# Fitting a nanobody to a DtxR-type protein

How does a small binder grip a surface rich in glutamates and threonines? Polar groups are comfortable in water, and covering them pays only if the binder offers hydrogen bonds, complementary charge or a close fit. That is the problem posed by this largely helical site on an HTH dtxR-type domain-containing protein from Bacillota.

Target sequence: MSESLEMYLKVIYTLTEQEERVHAIDIAKYMHISKPSVSKALAILKKEELVTSVEGRIELTTQGTKKAQQILSKYESIKEFLKQTLQLEEQDACINACRMEHIITDTCHQKIEEYLKEQKHD

Starting nanobody (VHH): QVQLVETGGGLVQPGGSLRLSCTASGFTIKGKAATWYRQAPGKQRELVAVIQGKSGRKNYTDSVRGRFTISRDNTKNMVYLQMNSLKPEDTAVYYCNVGYSSSWGQGTQVTVSS

A model of the two together, with the target as the first chain:
């Protein structure tokens, strides 16, 4: 799955936690992109069975929810790691974590989680 | 500290029912999606049910739709899974999650066997 499509899953997950109903326009506003661009991405995500829509309302499937949760969990782990080890400010940690979540190996991510676990036991 | 504790599993015959409970501590579940996953031996963890935090809408994998019901009690900080018409293929360790926490509980074993 492309980095761009993973971003859409994260946004849809976030918005569905905040709003009763989520439509393509809400995604477009949140991401600061055109509605046609959102519609194109949604078509791909629907074909992949990661999202559904009912009368324009966008929802994640169970597989889409699983994938979004994995991406967000990885993002949060990387962000916390960068803040703890490099003392990055919140904004810089967020930018770097967002970029890194799509490219680091599973082994690297696992080691980050192990590091964070050990620090909480102090 | 986020903690999730699953209870209610057990051994049951095909066609039987179980009700799983998940107690969350260290944070509030209100406003967050709550989920049940399961993992059978030798298989990857599978998300089987979700309930949205704001809308309360529920979704299920096809294999459990119509048989399982996810629910929540935000005042007790609990998530539930009512499992009816159980089948041998439902045998697994069941885990709950809230939001996208990487802190998993020990899970609760469900075994469906005659």
């Amino acid at each position: 799955m492309s980095e761009s499509l993973e971003m859409y899953l994260k946004v849809i997950y976030t918005l569905t936690e905040q709003e009763e109903r989520v439509h393509a326009i809400d995604i477009a506003k949140y991401m600061h992109i055109s509605k046609p661009s959102v519609s194109k991405a949604l078509a791909i995500l629907k074909k992949e069975e990661l999202v559904t829509s009912v009368e324009g309302r966008i929802e994640l499937t169970t597989q889409g929810t699983k994938k979004a949760q994995q991406i967000l969990s990885k993002y949060e782990s990387i962000k916390e790691f960068l803040k703890q080890t490099l003392q990055l400010e919140e904004q810089d940690a967020c930018i770097n974590a967002c970029r890194m979540e799509h490219i680091i190996t599973d082994t690297c991510h696992q080691k980050i989680e192990e590091y964070l676990k050990e620090q909480k036991h102090d | 500290q986020v903690q999730l504790v699953e209870t209610g599993g057990g051994l049951v015959q095909p066609g039987g029912s179980l009700r799983l409970s998940c107690t969350a501590s260290g944070f509030t579940i209100k406003g967050k999606a709550a989920t049940w996953y399961r993992q059978a031996p030798g298989k990857q963890r599978e998300l089987v049910a979700v309930i949205q935090g704001k809308s309360g809408r529920k979704n299920y994998t096809d294999s459990v739709r119509g048989r399982f019901t996810i629910s929540r009690d935000n005042t007790k900080n609990m998530v539930y899974l009512q499992m009816n018409s159980l089948k041998p293929e439902d045998t697994a360790v069941y885990y709950c999650n809230v939001g996208y926490s990487s802190s998993w509980g020990q899970g609760t074993q469900v075994t469906v066997s005659s």

Numbering runs sequentially along each chain and follows no antibody scheme. Structures and outcomes alike come from a computer model's view of the interface, with nothing measured in a laboratory. Each step makes one or more substitutions in the running best, initially the starting nanobody. CDR1, CDR2 and CDR3 are its binding loops.

## Valine 50 to leucine

Is the binder weaker or stronger with valine 50 to leucine? Weaker, the model predicts.

Val50, in CDR2, only grazes target Thr62 and Thr65, whereas leucine rests against both. More contact is not automatically better: the longer side chain may crowd this helix. Valine stays.

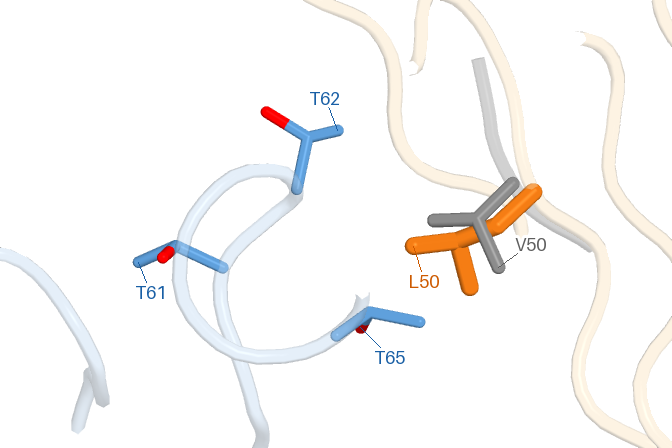
Valine 50 to leucine beside target Thr61, Thr62 and Thr65, with the old side chain gray, the new one orange and the target's residues blue. The close-ups each come from a single predicted structure, whose polar contacts are dashed; some don't hold up in repeat predictions, and the text doesn't count them.

## Threonine 35 to leucine, serine 55 to aspartate, glycine 99 to isoleucine

Are these substitutions deleterious to binding? Yes, severely so in the prediction.

Thr35 skims target Thr65 and Gln69, Ser55 lies against target Glu20, and the Gly99 backbone hydrogen-bonds to target Tyr13 and Gln69. The variant cannot be placed reliably. Aspartate might repel Glu20, or isoleucine might obstruct the backbone's approach, but their effects cannot be separated.

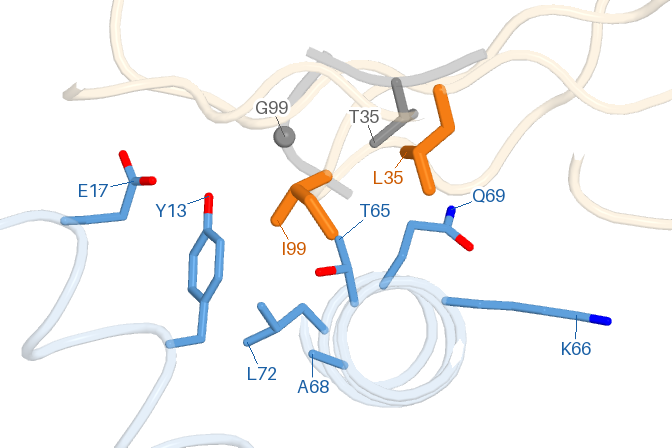
Glycine 99 to isoleucine and threonine 35 to leucine, with target Tyr13, Thr65 and Gln69.

## Glutamine 52 to glutamate

Does glutamine 52 to glutamate weaken or strengthen the grip? It greatly weakens the predicted grip.

Gln52, in CDR2, makes only glancing contact with target Thr16, yet with glutamate no convincing complex emerges. Since the shape hardly changes, charge is the likely cause, perhaps through repulsion from nearby target Glu59.

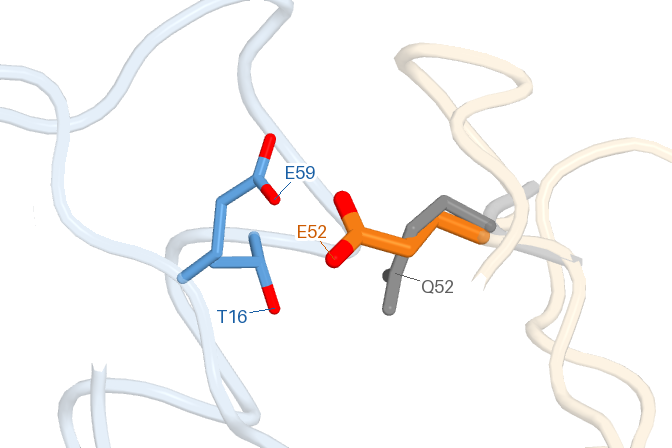
Glutamine 52 to glutamate, overlaid on the earlier pose, with target Thr16 and Glu59.

## Asparagine 59 to glutamine

Is the binder worse than the running best after asparagine 59 to glutamine? No, it is predicted to bind about the same.

This CDR2 residue trades contact with target Thr62 for a hydrogen bond to the backbone of target Leu60. Binder Thr35, Val50 and Tyr100 gain contacts, while binder Lys54 leaves target Glu20. The rearrangement brings no net benefit, so asparagine stays.

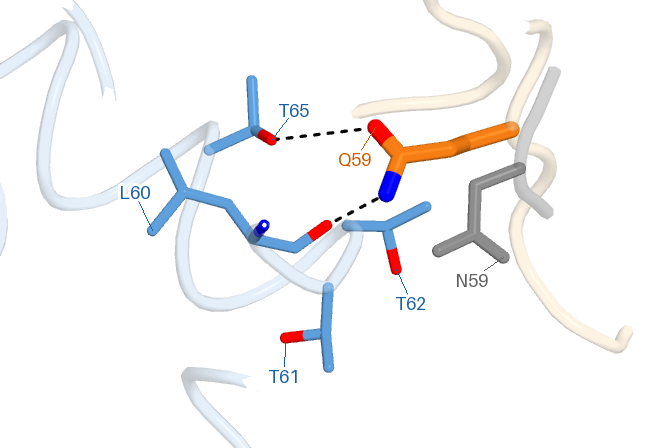
Asparagine 59 to glutamine, with target Leu60, Thr62 and Thr65.

## Glycine 31 to isoleucine, glutamine 52 to tyrosine, asparagine 59 to aspartate

Were the binder to carry these substitutions, how would it fare? It is expected to do far worse than the running best.

Gly31 and Gln52 brush target Glu17 and Thr16 respectively, and Asn59 meets target Thr62. The variant has no dependable placement. Either added bulk or another acid facing an acidic surface could be responsible.

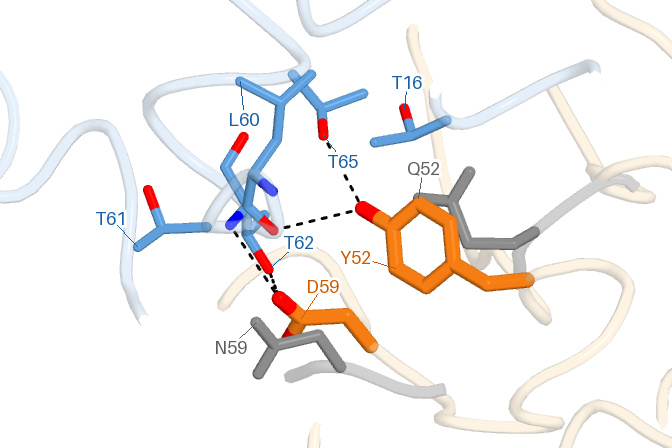
Glutamine 52 to tyrosine and asparagine 59 to aspartate, with target Thr16, Leu60 and Thr62.

## Glycine 31 to serine, valine 50 to threonine, serine 102 to threonine

Is this combination favourable for binding? No, it is computed to be highly unfavourable.

The original residues touch the target only lightly: Gly31 at Glu17, Val50 at Thr62 and Thr65, and Ser102 at Ser73 and Glu113. The variant's position is uncertain, and these faint contacts do not explain so large a loss.

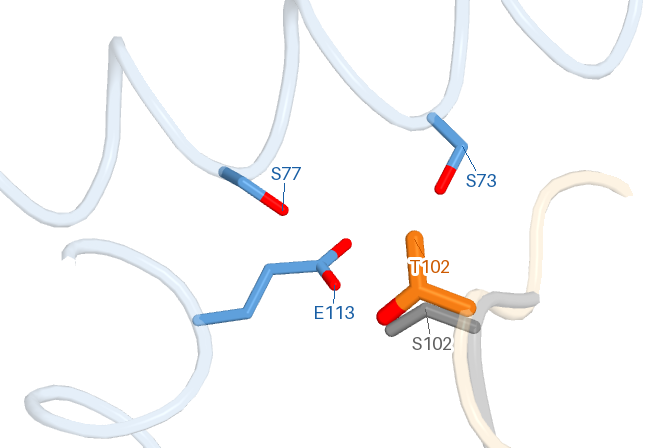
Serine 102 to threonine, overlaid on the earlier pose, with target Ser73, Ser77 and Glu113.

## Glycine 31 to lysine, lysine 32 to tyrosine, asparagine 59 to valine

Weaker or stronger with these substitutions? Much weaker, by prediction.

Gly31 and Lys32, in CDR1, skirt target Glu17, while Asn59 sits on target Thr62. Afterwards the model finds no trustworthy arrangement. Moving the positive charge, restricting a flexible glycine position or removing the amide could each contribute.

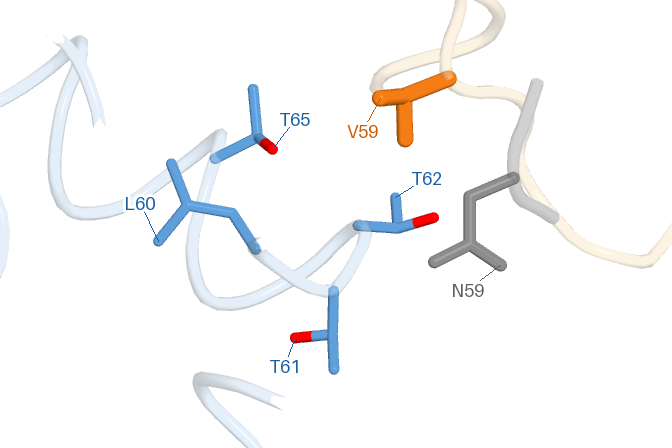
Asparagine 59 to valine, with target Leu60, Thr61 and Thr62.

## Tyrosine 100 to asparagine

Does tyrosine 100 to asparagine harm binding? Yes, the predicted harm is large.

Tyr100, in CDR3, nestles against target Tyr13, Gln69, Leu72 and Glu76, and hydrogen-bonds to that glutamate. With asparagine, the binder has no reliable placement. A short amide probably cannot cover the same surface or reach the acid.

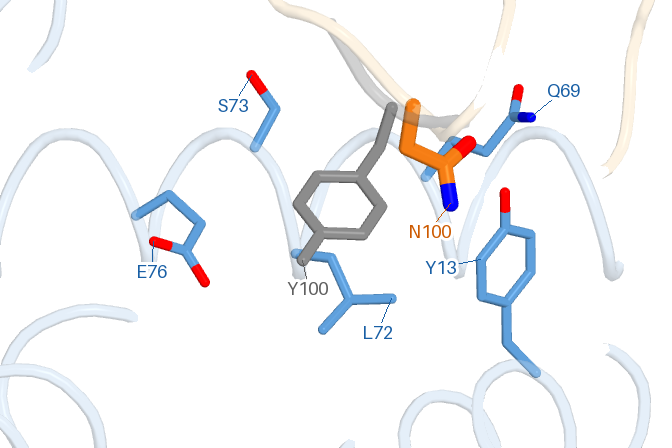
Tyrosine 100 to asparagine, overlaid on the earlier pose, with target Tyr13, Leu72 and Glu76.

## Tyrosine 100 to phenylalanine

Does tyrosine 100 to phenylalanine loosen or tighten the grip? It sharply loosens the modelled grip.

Phenylalanine keeps the ring and lacks only the hydroxyl, yet the complex becomes uncertain. This suggests that aromatic packing alone is insufficient here, and that the hydrogen bond to target Glu76 helps fix the loop in place.

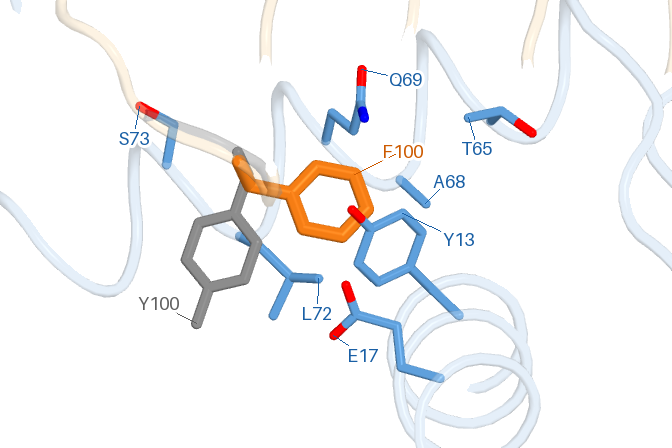
Tyrosine 100 to phenylalanine, overlaid on the earlier pose, with target Tyr13, Gln69 and Leu72.

## Alanine 33 to isoleucine

Does alanine 33 to isoleucine make a worse binder than the running best? No, it is predicted to bind better, and it becomes the running best.

Ala33, in CDR1, offers a backbone hydrogen bond to target Glu17. Isoleucine keeps it and adds packing against target Tyr13, Thr16 and Glu17. Binder Val50 and Gln52 also settle onto target Thr65 and Thr16 respectively. The branched side chain seems to exploit the nonpolar parts of polar residues: a ring, a methyl group and a carbon stem.

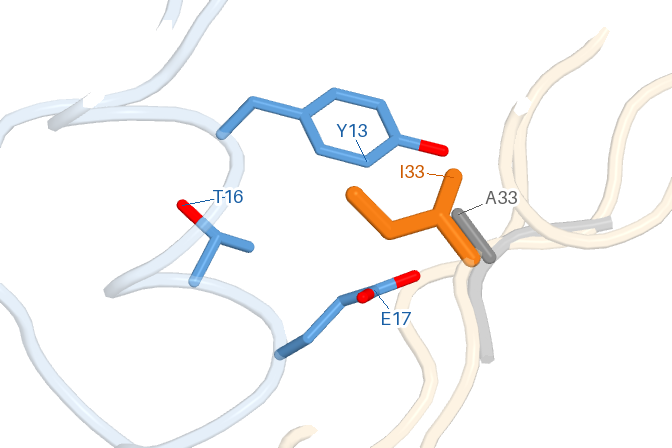
Alanine 33 to isoleucine, with target Tyr13, Thr16 and Glu17.

## Isoleucine 33 to serine, arginine 57 to proline, glycine 99 to phenylalanine

How would a binder carrying these substitutions fare? Far worse than the running best, the model predicts.

No credible complex remains. Serine is probably too small to reproduce the packing of Ile33, proline cannot make binder Arg57's salt bridge to target Glu59, and phenylalanine adds bulk where Gly99 bonds to target Tyr13 and Gln69. Any of these could matter.

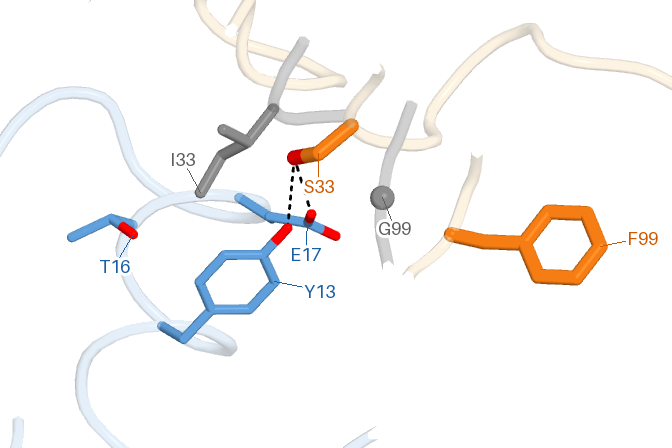
Isoleucine 33 to serine and glycine 99 to phenylalanine, with target Tyr13, Thr16 and Glu17.

## Glutamine 52 to leucine

Is glutamine 52 to leucine a favourable change? It is predicted to be neutral, and the running best is unchanged.

Leucine retains the contact with target Thr16 and reaches target Glu59. Binder Lys54, Asn59 and Ser102 gain hydrogen bonds, while binder Arg57 and Asn59 lose some packing. Position 52 apparently does not need its amide, and accepts this hydrocarbon more readily than an acid.

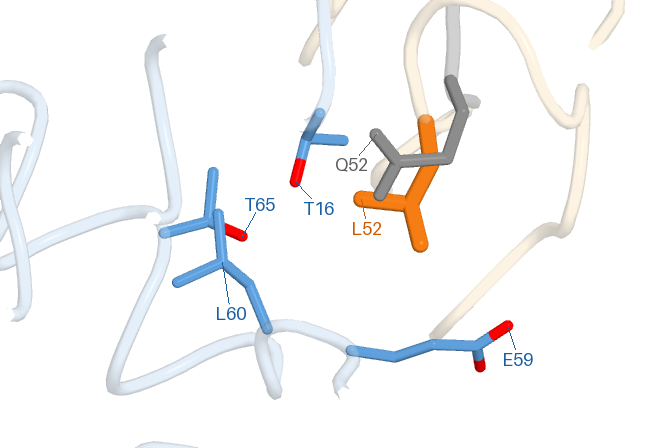
Glutamine 52 to leucine, with target Thr16, Glu59 and Leu60.

## Alanine 34 to leucine, glutamine 52 to leucine, serine 101 to leucine

Is binding weaker or stronger with these leucines? Stronger in the prediction, and all three join Ile33 in the running best.

Residue 52 shifts its packing from target Thr16 to Glu59. Binder Lys32 now meets target Glu17, and binder Lys54 forms a backbone-to-backbone hydrogen bond with target Thr16, although Val50 eases away from target Thr65.

Residues 34 and 101 have no persistent target contact before or after. Because Leu52 alone is neutral, one or both presumably contribute, perhaps by shaping the loops.

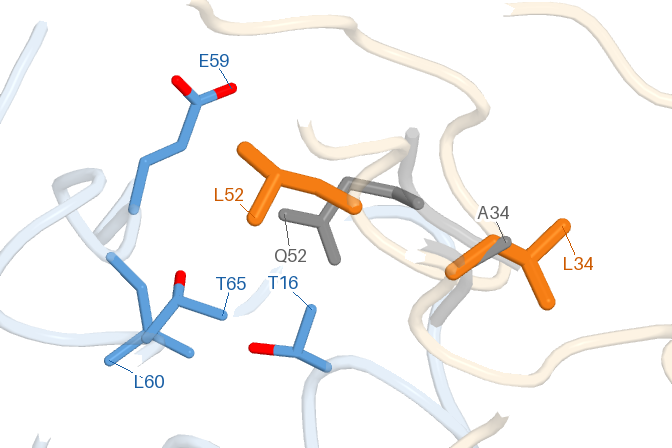
Glutamine 52 to leucine and alanine 34 to leucine, with target Thr16, Glu59 and Thr65.

## Leucine 52 to histidine, lysine 54 to threonine, glycine 99 to serine

Is this set deleterious to binding? Yes, predicted binding declines.

His52 gives up target Glu59 and only brushes Thr16. Thr54 hydrogen-bonds to the target backbone at Glu17 and Gln18 instead of Thr16, and no longer rests on Glu20. Ser99 keeps its backbone bonds and adds a hydrogen bond to target Glu17. Binder Val50 regains packing, but Lys32, Ile33 and Arg57 each lose some. The new hydrogen bonds may not repay the lost packing and positive charge.

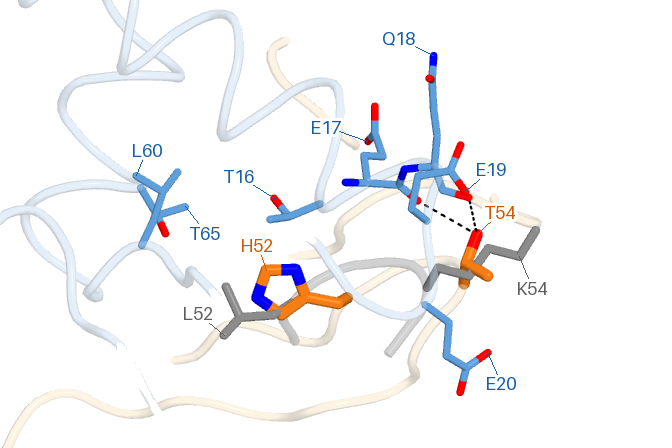
Lysine 54 to threonine and leucine 52 to histidine, with target Thr16 through Glu20.

## Valine 50 to arginine

Does valine 50 to arginine weaken or strengthen the hold on the target? The computed hold is far weaker.

Valine lies just within reach of target Thr62 and Thr65; with arginine, the model cannot seat the binder with confidence. Together with the leucine result, this suggests limited room. A positive charge may also be poorly compensated among neutral threonines.

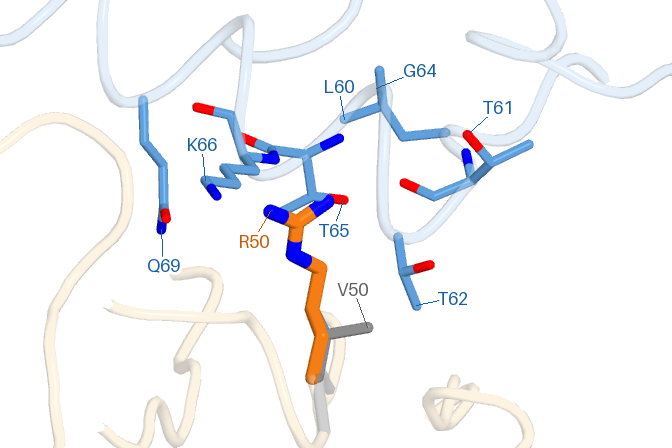
Valine 50 to arginine, overlaid on the earlier pose, with target Thr62, Thr65 and Lys66.

## Arginine 57 to serine, glycine 99 to alanine, tyrosine 100 to proline

Is this variant a worse binder than the running best? Yes, it is predicted to bind worse.

Ser57 replaces the salt bridge to target Glu59 with a hydrogen bond. Ala99 touches target Tyr13 but loses glycine's backbone bonds, and Pro100 keeps only packing against target Glu76. The loss is milder than with the single Tyr100 substitutions, possibly because the improved design supports the complex elsewhere, though the accompanying substitutions cloud the comparison.

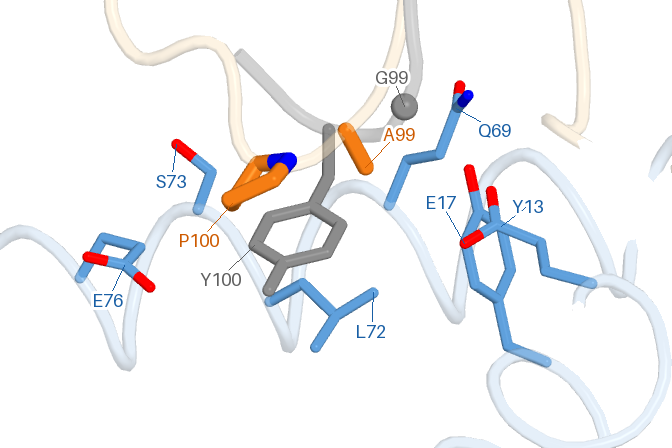
Tyrosine 100 to proline and glycine 99 to alanine, with target Tyr13, Gln69 and Glu76.

## Glycine 31 to alanine

Were the binder to carry glycine 31 to alanine, how would it fare? It is expected to be on par with the running best.

Both residues merely graze target Glu17, so the added methyl group appears tolerated without being useful. Glycine stays.

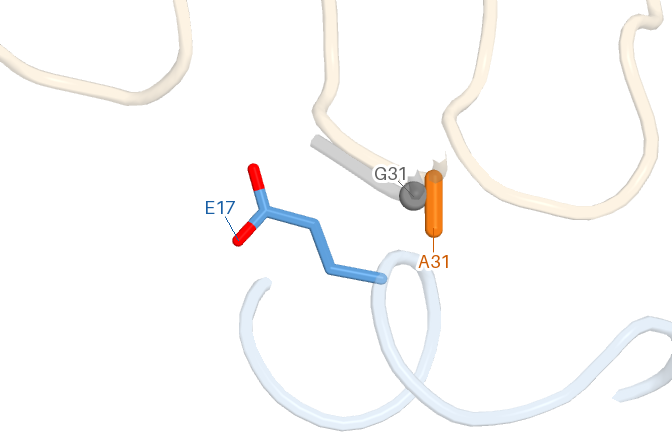
Glycine 31 to alanine, with target Glu17.

## What this target wants from a binder

The overall best design carries alanine 33 to isoleucine, alanine 34 to leucine, glutamine 52 to leucine and serine 101 to leucine. It is predicted to bind far better than the start, with a confidently modelled interface.

Final sequence: QVQLVETGGGLVQPGGSLRLSCTASGFTIKGKILTWYRQAPGKQRELVAVILGKSGRKNYTDSVRGRFTISRDNTKNMVYLQMNSLKPEDTAVYYCNVGYLSSWGQGTQVTVSS

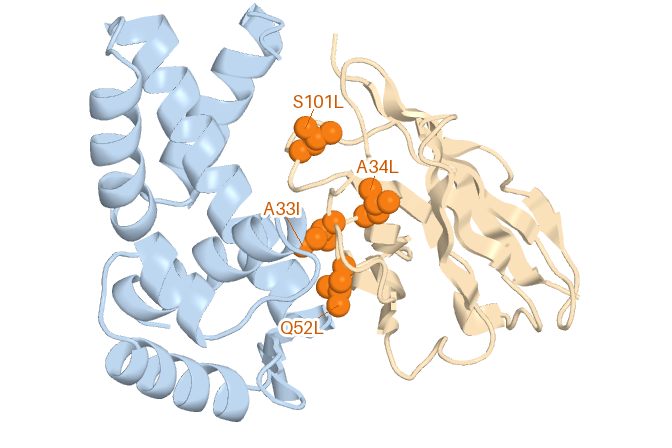
The final complex, with the target pale blue, the binder pale orange and the side chains that differ from the start as orange spheres.

The predictions favour a branched hydrophobic side chain at binder position 33, against target Tyr13, Thr16 and Glu17, and tyrosine at 100, combining ring packing with a hydrogen bond to target Glu76. Gly99 contributes backbone hydrogen bonds; every variant replacing it fares worse, though none changes it alone. Leucines at 34, 52 and 101 are favoured as a group.

Binder Lys54 and Arg57 supply long, positive side chains, the former at target Glu19 and Glu20 and the latter at Glu59. Framework residues Tyr37, Arg45 and Leu47, never varied, engage the target helix from Thr62 to Gln69.

The predictions argue against an acid at 52, enlarging Val50, and removing the Tyr100 hydroxyl. Above all, they favour snug packing that preserves the polar anchors, since added contacts alone do not guarantee a better design.